Fitting a small binder to placenta-specific protein 8

How does a small protein grip a greasy surface and still suit the water around it? The site on this target, placenta-specific protein 8 from Brachionus (possibly a single domain of it), is mostly helical and rich in leucine, phenylalanine and cysteine. Such side chains offer few strong hydrogen bonds, so much depends on matching shapes.

The target sequence is: MAVVYHQPNPGEFRHSLFGCCDNCSDCLCAYFCPNCYSYCASQDAGEGTLMSCIHCFLFPCTLCCLRNAVRGKRGIEGGCCKDFCISYLCPCCAIIQIRREFND

The starting binder, with three helices and 67 residues, is: SPAEQEAIFEQQLREIREVFKDRVSQEDIDEVIRNLRRVFAAFEGSEAARQDILDRIAAMLEFFRNN

This is the structural model for those sequences.
């Protein structure tokens, strides 16, 4: 099935990286339950269940891989080095940004 | 001991295939192994970061062996 996905900002995430604190619930969940939150984000992105478990157990080490996969699915511009740096330096914000990409 | 860490990592990848061969498709296992190799390579030069990755993989394997 060919579905044209409507993006308000083509080539970019729908929500800014530093907008992660706009929703207190998301901030608290990402801060206290990042492993489970990353599992859910991986499932939202359509990754297989084993890969989602990997993101859960290895958070934040594999977060760059998840971010790269999401960028590929949504046509979001970026690079592997940026994915790694963002995931390493601000993993909570990165995982919230990914989750909001699929859940608005 | 970077050589020791690489040997342990390769052993853990073999264990992932063994533990999950009857639970998930070979395609899913191959994707996981490919991503783990990319992450492990990205932390070359940091024994502390690589040790953390090895410890986390070990914990995951122990969880699924018991469940």
């Amino acid at each position: 099935m060919a579905v044209v996905y409507h993006q308000p900002n083509p080539g970019e995430f729908r929500h800014s990286l530093f907008g992660c604190c706009d929703n207190c619930s998301d901030c608290l969940c990402a801060y206290f339950c990042p492993n489970c939150y990353s599992y859910c984000a991986s499932q939202d992105a359509g990754e297989g269940t084993l890969m989602s478990c990997i993101h859960c157990f290895l958070f934040p080490c594999t977060l760059c891989c998840l971010r790269n996969a999401v960028r590929g699915k949504r046509g979001i511009e970026g690079g592997c080095c940026k994915d790694f740096c963002i995931s390493y330096l601000c993993p909570c914000c990165a995982i919230i940004q990914i989750r909001r990409e699929f859940n608005d | 001991s970077p050589a020791e860490q690489e040997a342990i990592f390769e052993q853990q990848l073999r264990e992932i295939r063994e533990v999950f061969k009857d639970r998930v498709s070979q395609e899913d296992i191959d994707e996981v192994i490919r991503n783990l190799r990319r992450v492990f390579a990205a932390f070359e030069g940091s024994e502390a970061a690589r040790q953390d990755i090895l410890d986390r993989i070990a914990a995951m394997l122990e969880f699924f062996r018991n469940n």

Every structure here, and every verdict on whether binding rises, falls or holds, comes from computation rather than measurement. Each candidate adds mutations to the reference, the best binder so far. Target residues are labelled as such; all others are the binder's.

In helix 2, L36 rests on target I54. In helix 3, R56 lies against target L58 and hydrogen-bonds to the backbone of target F57 and F59. With L36F+R56W, would the binder hold on more firmly?

Prediction: No, far less firmly, and no reliable bound arrangement emerges. Tryptophan probably cannot reproduce arginine's backbone bonds, though the bulkier F36 may share the blame.

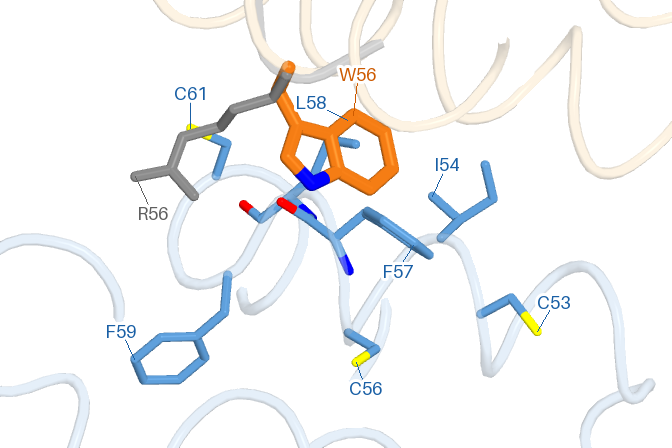
R56W is laid onto the earlier design's pose near target F57, L58 and F59, with the old side chain gray, the new one orange and the target's residues blue. Here and below, any dashes link polar atoms that lie close in one sampled model; the text counts only contacts that most of the models share.

Neither A3 in helix 1 nor S46 in a loop makes lasting contact with the target. Suppose A3P+S46N is introduced: what happens to binding?

Prediction: It likely improves, making this the reference. P3 stays clear of the target and N46 only grazes target Y88, but A42 now meets target F84 and F43 gains target Y88. The benefit may come from this end of helix 2 settling against the aromatic pair.

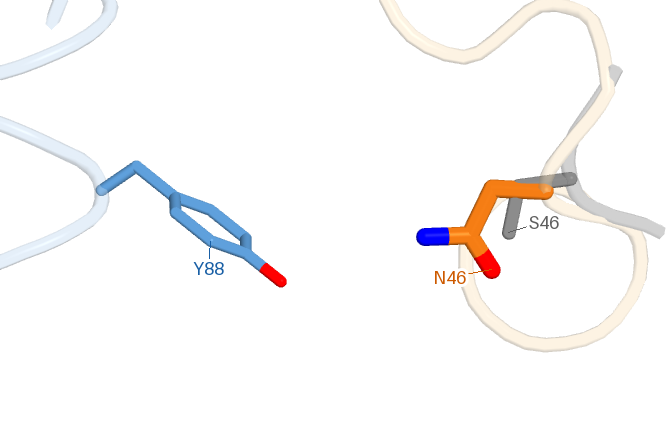
S46N is shown with target Y88.

L36 sits on target I54, while R38, also in helix 2, brushes target C65 and N68. How does affinity respond to L36I+R38L?

Prediction: It falls. I36 touches target I54 and L58, while L38 loses touch with the target. The contacts explain little, though isoleucine's branching near the backbone may suit the helix less well.

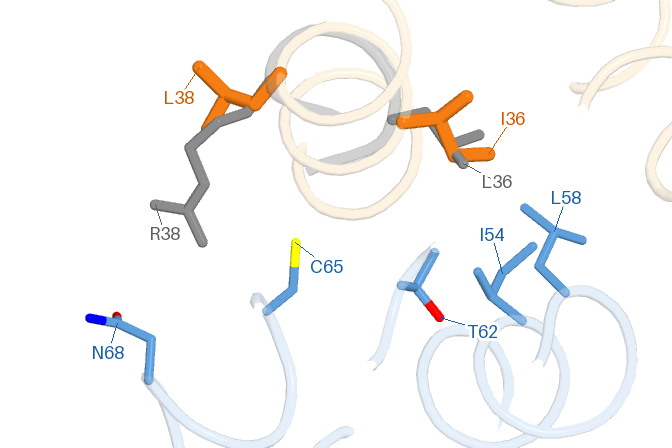
L36I+R38L is shown with target I54, L58, C65 and N68.

R38 lightly touches target C65 and N68, and R56 bonds to the backbone of target F57 and F59. Would R38Y+R56L make the binder better?

Prediction: Probably not; it looks much worse, with no dependable placement on the target. A leucine side chain cannot donate hydrogen bonds, so suspicion falls on losing R56, although Y38 is not tested separately.

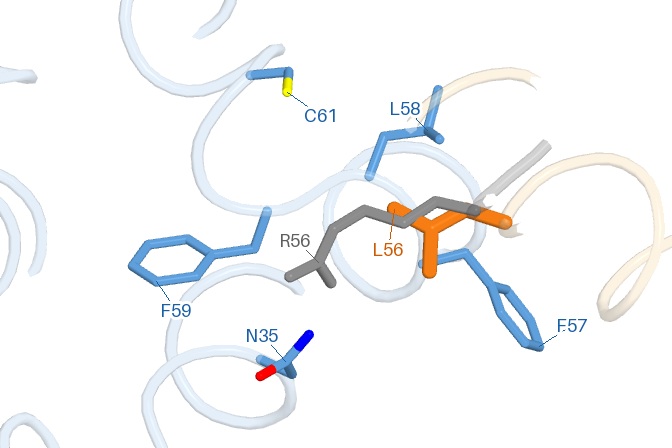
R56L is shown with target F57, L58, F59 and C61.

V24, in a loop, touches target L50, and N35 in helix 2 lies against target M51 and C65. Given V24A+N35L, would the grip be firmer?

Prediction: Yes, firmer, and the candidate becomes the reference. A24 still reaches target L50, while L35 keeps both of asparagine's partners and adds target T62. Leucine plausibly suits this greasy patch better than an amide, which is costly to pull out of water. A like-charge approach between E31 and target E47 also disappears.

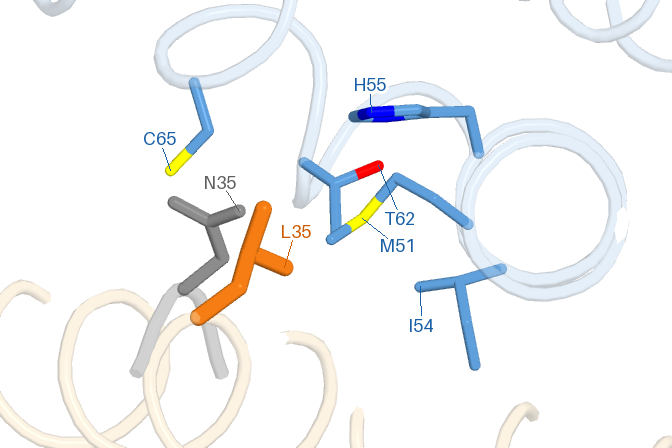
N35L is shown with target M51, T62 and C65.

F20 in helix 1 leans on target L50, which I29 in helix 2 just reaches. Suppose the binder takes F20L+I29M: what becomes of binding?

Prediction: Probably little changes, so the reference stays. Both new residues touch target L50 much as the old ones did, while F64 shifts from target F57 to L50. This spot seems not to require an aromatic ring.

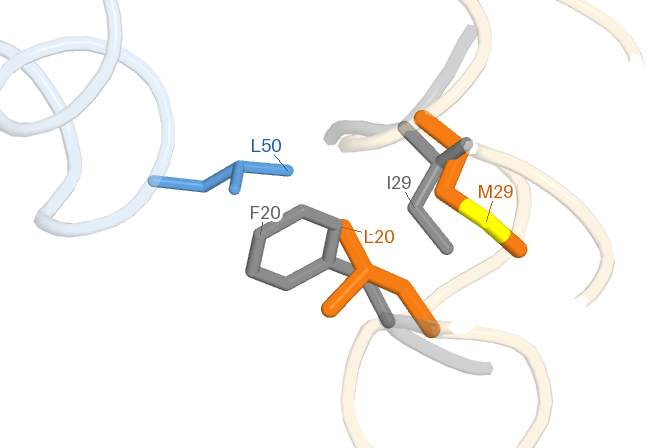
F20L+I29M is shown with target L50.

E31 in helix 2 lies on target M51. In helix 3, I57 meets target L58 and F63 meets target F57. What does E31A+I57W+F63Y do to affinity?

Prediction: It falls sharply. A31 scarcely reaches target M51, W57 sits on target I54 instead of L58, and Y63 has no stable partner. Tryptophan's bulk or tyrosine's hydroxyl may upset the close hydrophobic fit of helix 3.

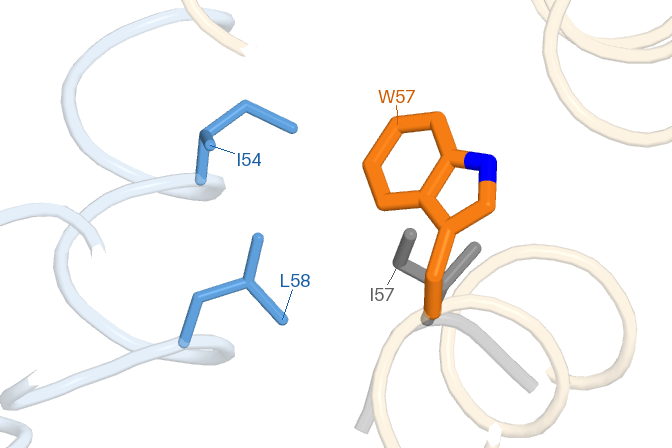
I57W is shown with target I54 and L58.

E6 in helix 1 has no regular target partner, E31 touches target M51, and I53 in helix 3 rests on target C61. Would E6A+E31K+I53E improve the binder?

Prediction: Probably, yes, and it takes over as the reference. A6 remains off the interface, K31 and E53 only skim the old partners, and N46 gains a hydrogen bond to target Y88. That bond may help, as may a positive charge at 31, previously near target E47, but neither effect is isolated.

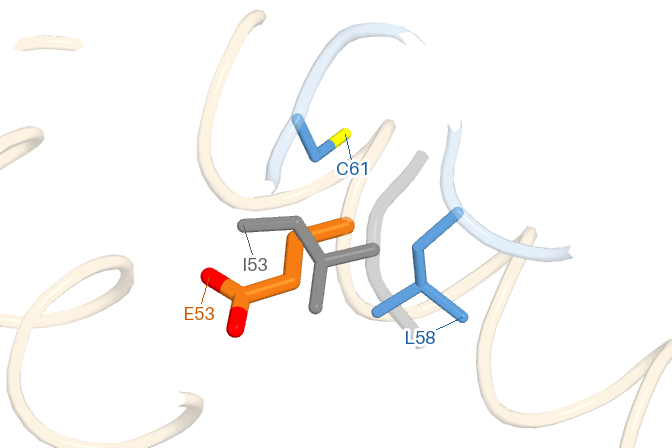
I53E is shown with target L58 and C61.

A42 in helix 2 sits against target F84, and F64 in helix 3 against target F57. With A42S+F64I, would the binder cling more firmly?

Prediction: No, much less firmly. S42 hardly meets target F84, I64 loses contact, and both F43 and N46 let go of target Y88. Despite new contacts elsewhere, a polar serine and a smaller isoleucine seem to loosen both aromatic patches.

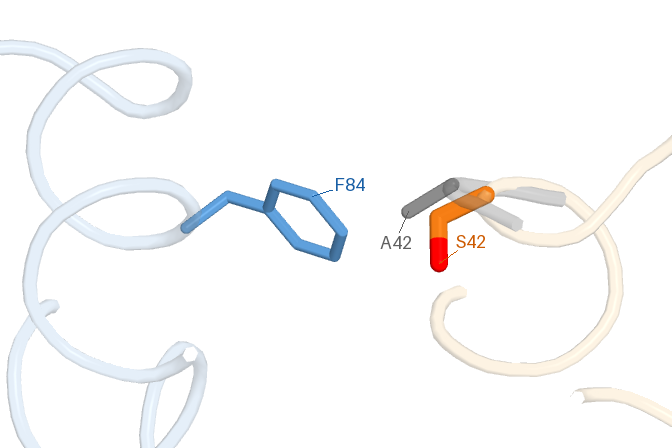
A42S is shown with target F84.

K21 in helix 1 makes no consistent contact, while D28 and K31 in helix 2 graze target L50 and M51, respectively. Suppose K21P+D28E+K31E is introduced: how does binding fare?

Prediction: It probably weakens. P21 and E31 change little in their contacts, and E28 gains packing and hydrogen bonds to the backbone of target T49, L50 and M51. However, N46 loses its bond to target Y88, and F64 trades target F57 for C53. Those losses, a helix-disrupting proline or the restored negative charge may outweigh the gains.

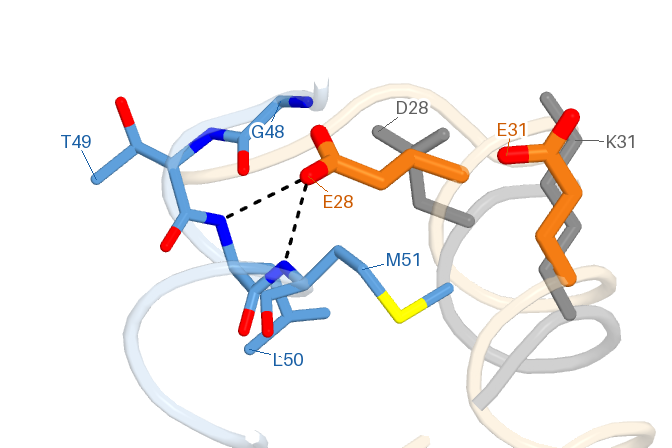
D28E+K31E is shown with target G48, T49, L50 and M51.

L35 contacts target M51, T62 and C65, while R38 now brushes target C65 and C80. Which way does affinity move with L35M+R38Y?

Prediction: It rises, and this becomes the reference. M35 keeps leucine's partners and adds target I54 and H55, and Y38 settles on target C65, although V39 leaves target C61. Flexible methionine probably fills the space more completely. Since tyrosine is accepted at 38, R56L looks the likelier culprit in the earlier R38Y+R56L.

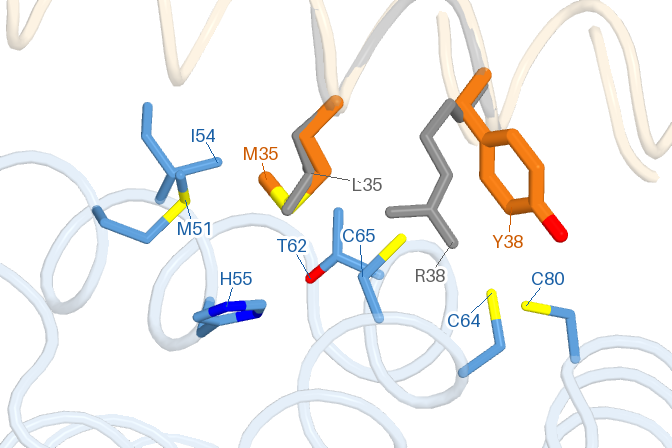
L35M+R38Y is shown with target M51, I54, H55, T62 and C65.

I29 lightly touches target L50, and F43 in helix 2 lies against target F84 and Y88. Would I29K+F43M make a better binder?

Prediction: Probably not; it looks far worse. K29 still skims target L50, but M43 exchanges target Y88 for C61. The hydrogen bonds from N46 to target Y88 and from R56 to target F59 vanish, while helix 1 picks up target F57. The whole binder seems to shift, perhaps for want of the ring at 43.

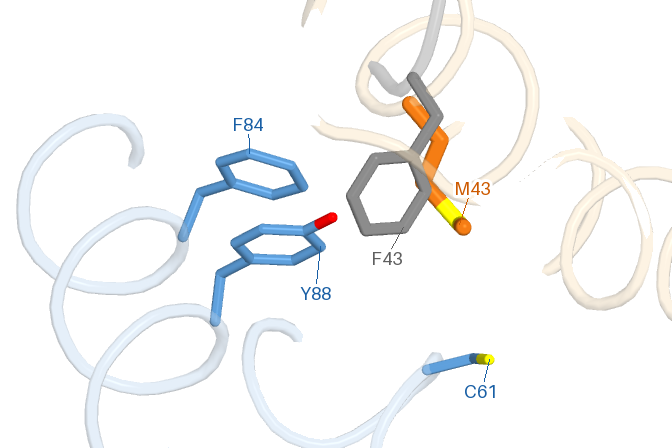
F43M is shown with target C61, F84 and Y88.

F20 rests on target L50, and F43 on target F84 and Y88. With F20M+F43M, would the hold be firmer?

Prediction: No, less firm. Both methionines keep the same partners, so contacts alone do not explain it. A flexible chain may fit against the target's rings less well than flat phenylalanine.

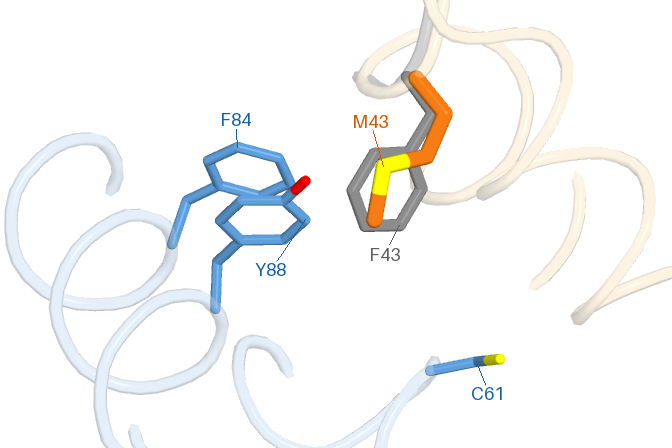
F43M is shown beside target F84 and Y88.

L36 now just grazes target I54, L58 and T62, and E53 grazes target C61. R56 lies against target L58 and F59, bonding to the latter's backbone. Suppose L36M+E53D+R56Y is introduced: what follows for binding?

Prediction: It probably weakens greatly. M36 only brushes target L58, D53 presses on target C61, and Y56 moves to target P60 and C61 without the backbone bond. As with tryptophan and leucine, the missing arginine is a plausible cause.

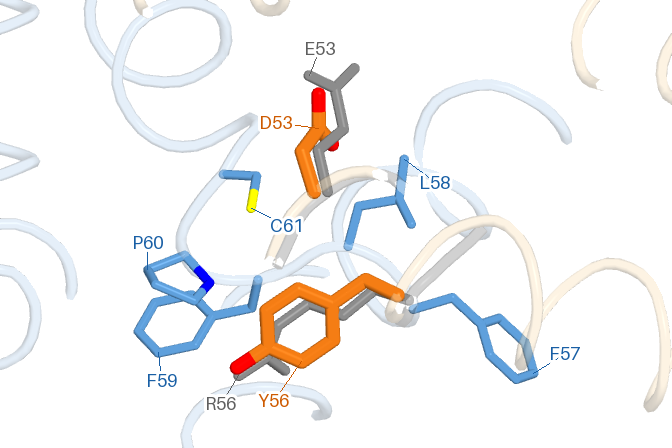
E53D+R56Y is shown with target L58, F59, P60 and C61.

M35 nestles among target M51, I54, H55, T62 and C65, and F43 meets target F84 and Y88. How is affinity affected by M35Y+F43M?

Prediction: It drops steeply, and the model finds no convincing complex. Rigid tyrosine may be too large for the space that leucine and methionine occupy, though F43M, seen in other weakened candidates, may contribute.

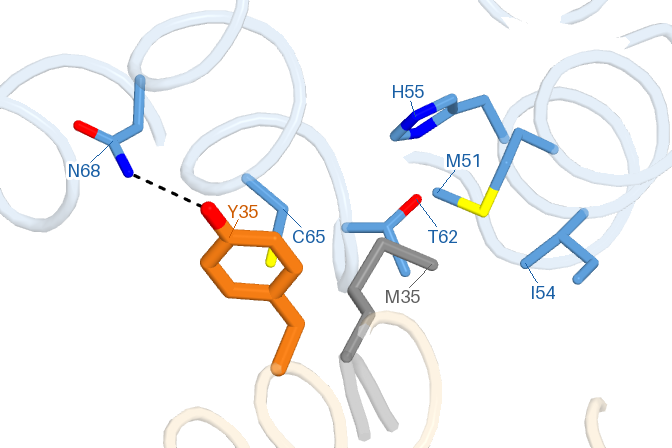
M35Y is shown with target M51, I54, H55, T62 and C65.

In helix 3, M60 spans target I54 and F57, and F63 also meets target F57. Would M60I+F63M make the binder better?

Prediction: Probably not; it looks much worse. I60 swaps target I54 for L58 and M63 keeps target F57, but I57 loses target L58 and F64 loses target F57. The new shapes apparently disturb their neighbours' fit, even though both remain hydrophobic.

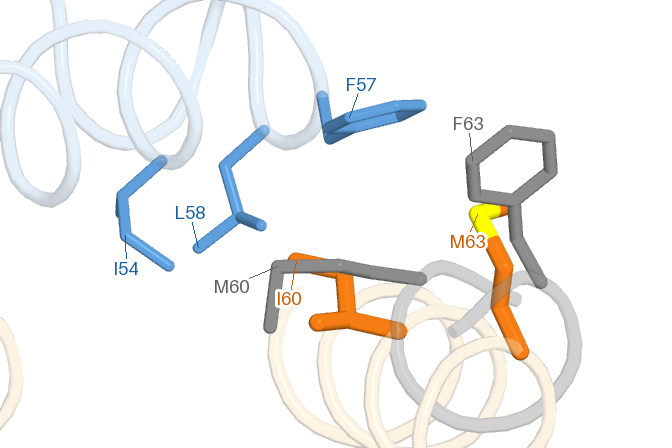
M60I+F63M is shown with target I54, F57 and L58.

The best design is therefore the reference formed by L35M+R38Y. It carries A3P+V24A+N35M+R38Y+S46N along with E6A+E31K+I53E, and is predicted to bind far better than the start, with a confidently modelled interface.

Its sequence is: SPPEQAAIFEQQLREIREVFKDRASQEDIDKVIRMLRYVFAAFEGNEAARQDELDRIAAMLEFFRNN

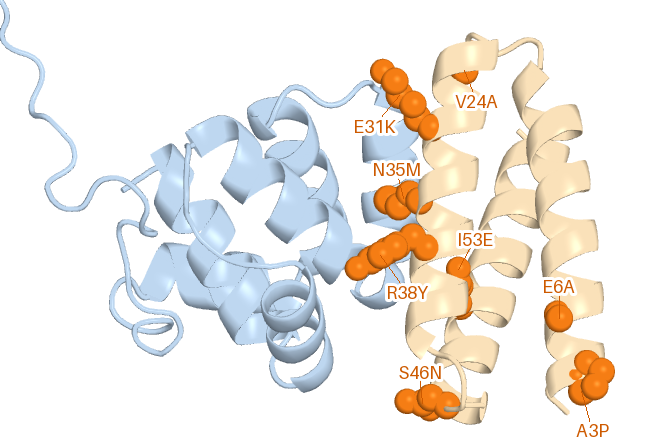
The final complex shows the target in pale blue, the binder in pale orange and side chains that differ from the start as orange spheres.

What does this target want? Mutations always come in groups here, so single-position lessons are inferences. Along helix 2, the predictions favor a flexible hydrophobic residue at 35, ideally methionine, among target M51, I54, H55, T62 and C65, flanked by V32, Y38 and V39. At the target's F84 and Y88 they favor small, nonpolar A42, aromatic F43 and hydrogen-bonding N46. Along helix 3 they favor arginine at 56 to bond with the target's backbone, and I57, M60, F63 and F64 to cover target I54, F57 and L58. Around target L50, hydrophobic residues at 20 and 24 have some freedom in size.

The predictions argue against replacing R56, giving up the rings at 43, 63 or 64, or crowding 35 and 57 with large aromatics. They favor hydrophobic side chains of the fitting shape, held alongside a few well-placed hydrogen bonds.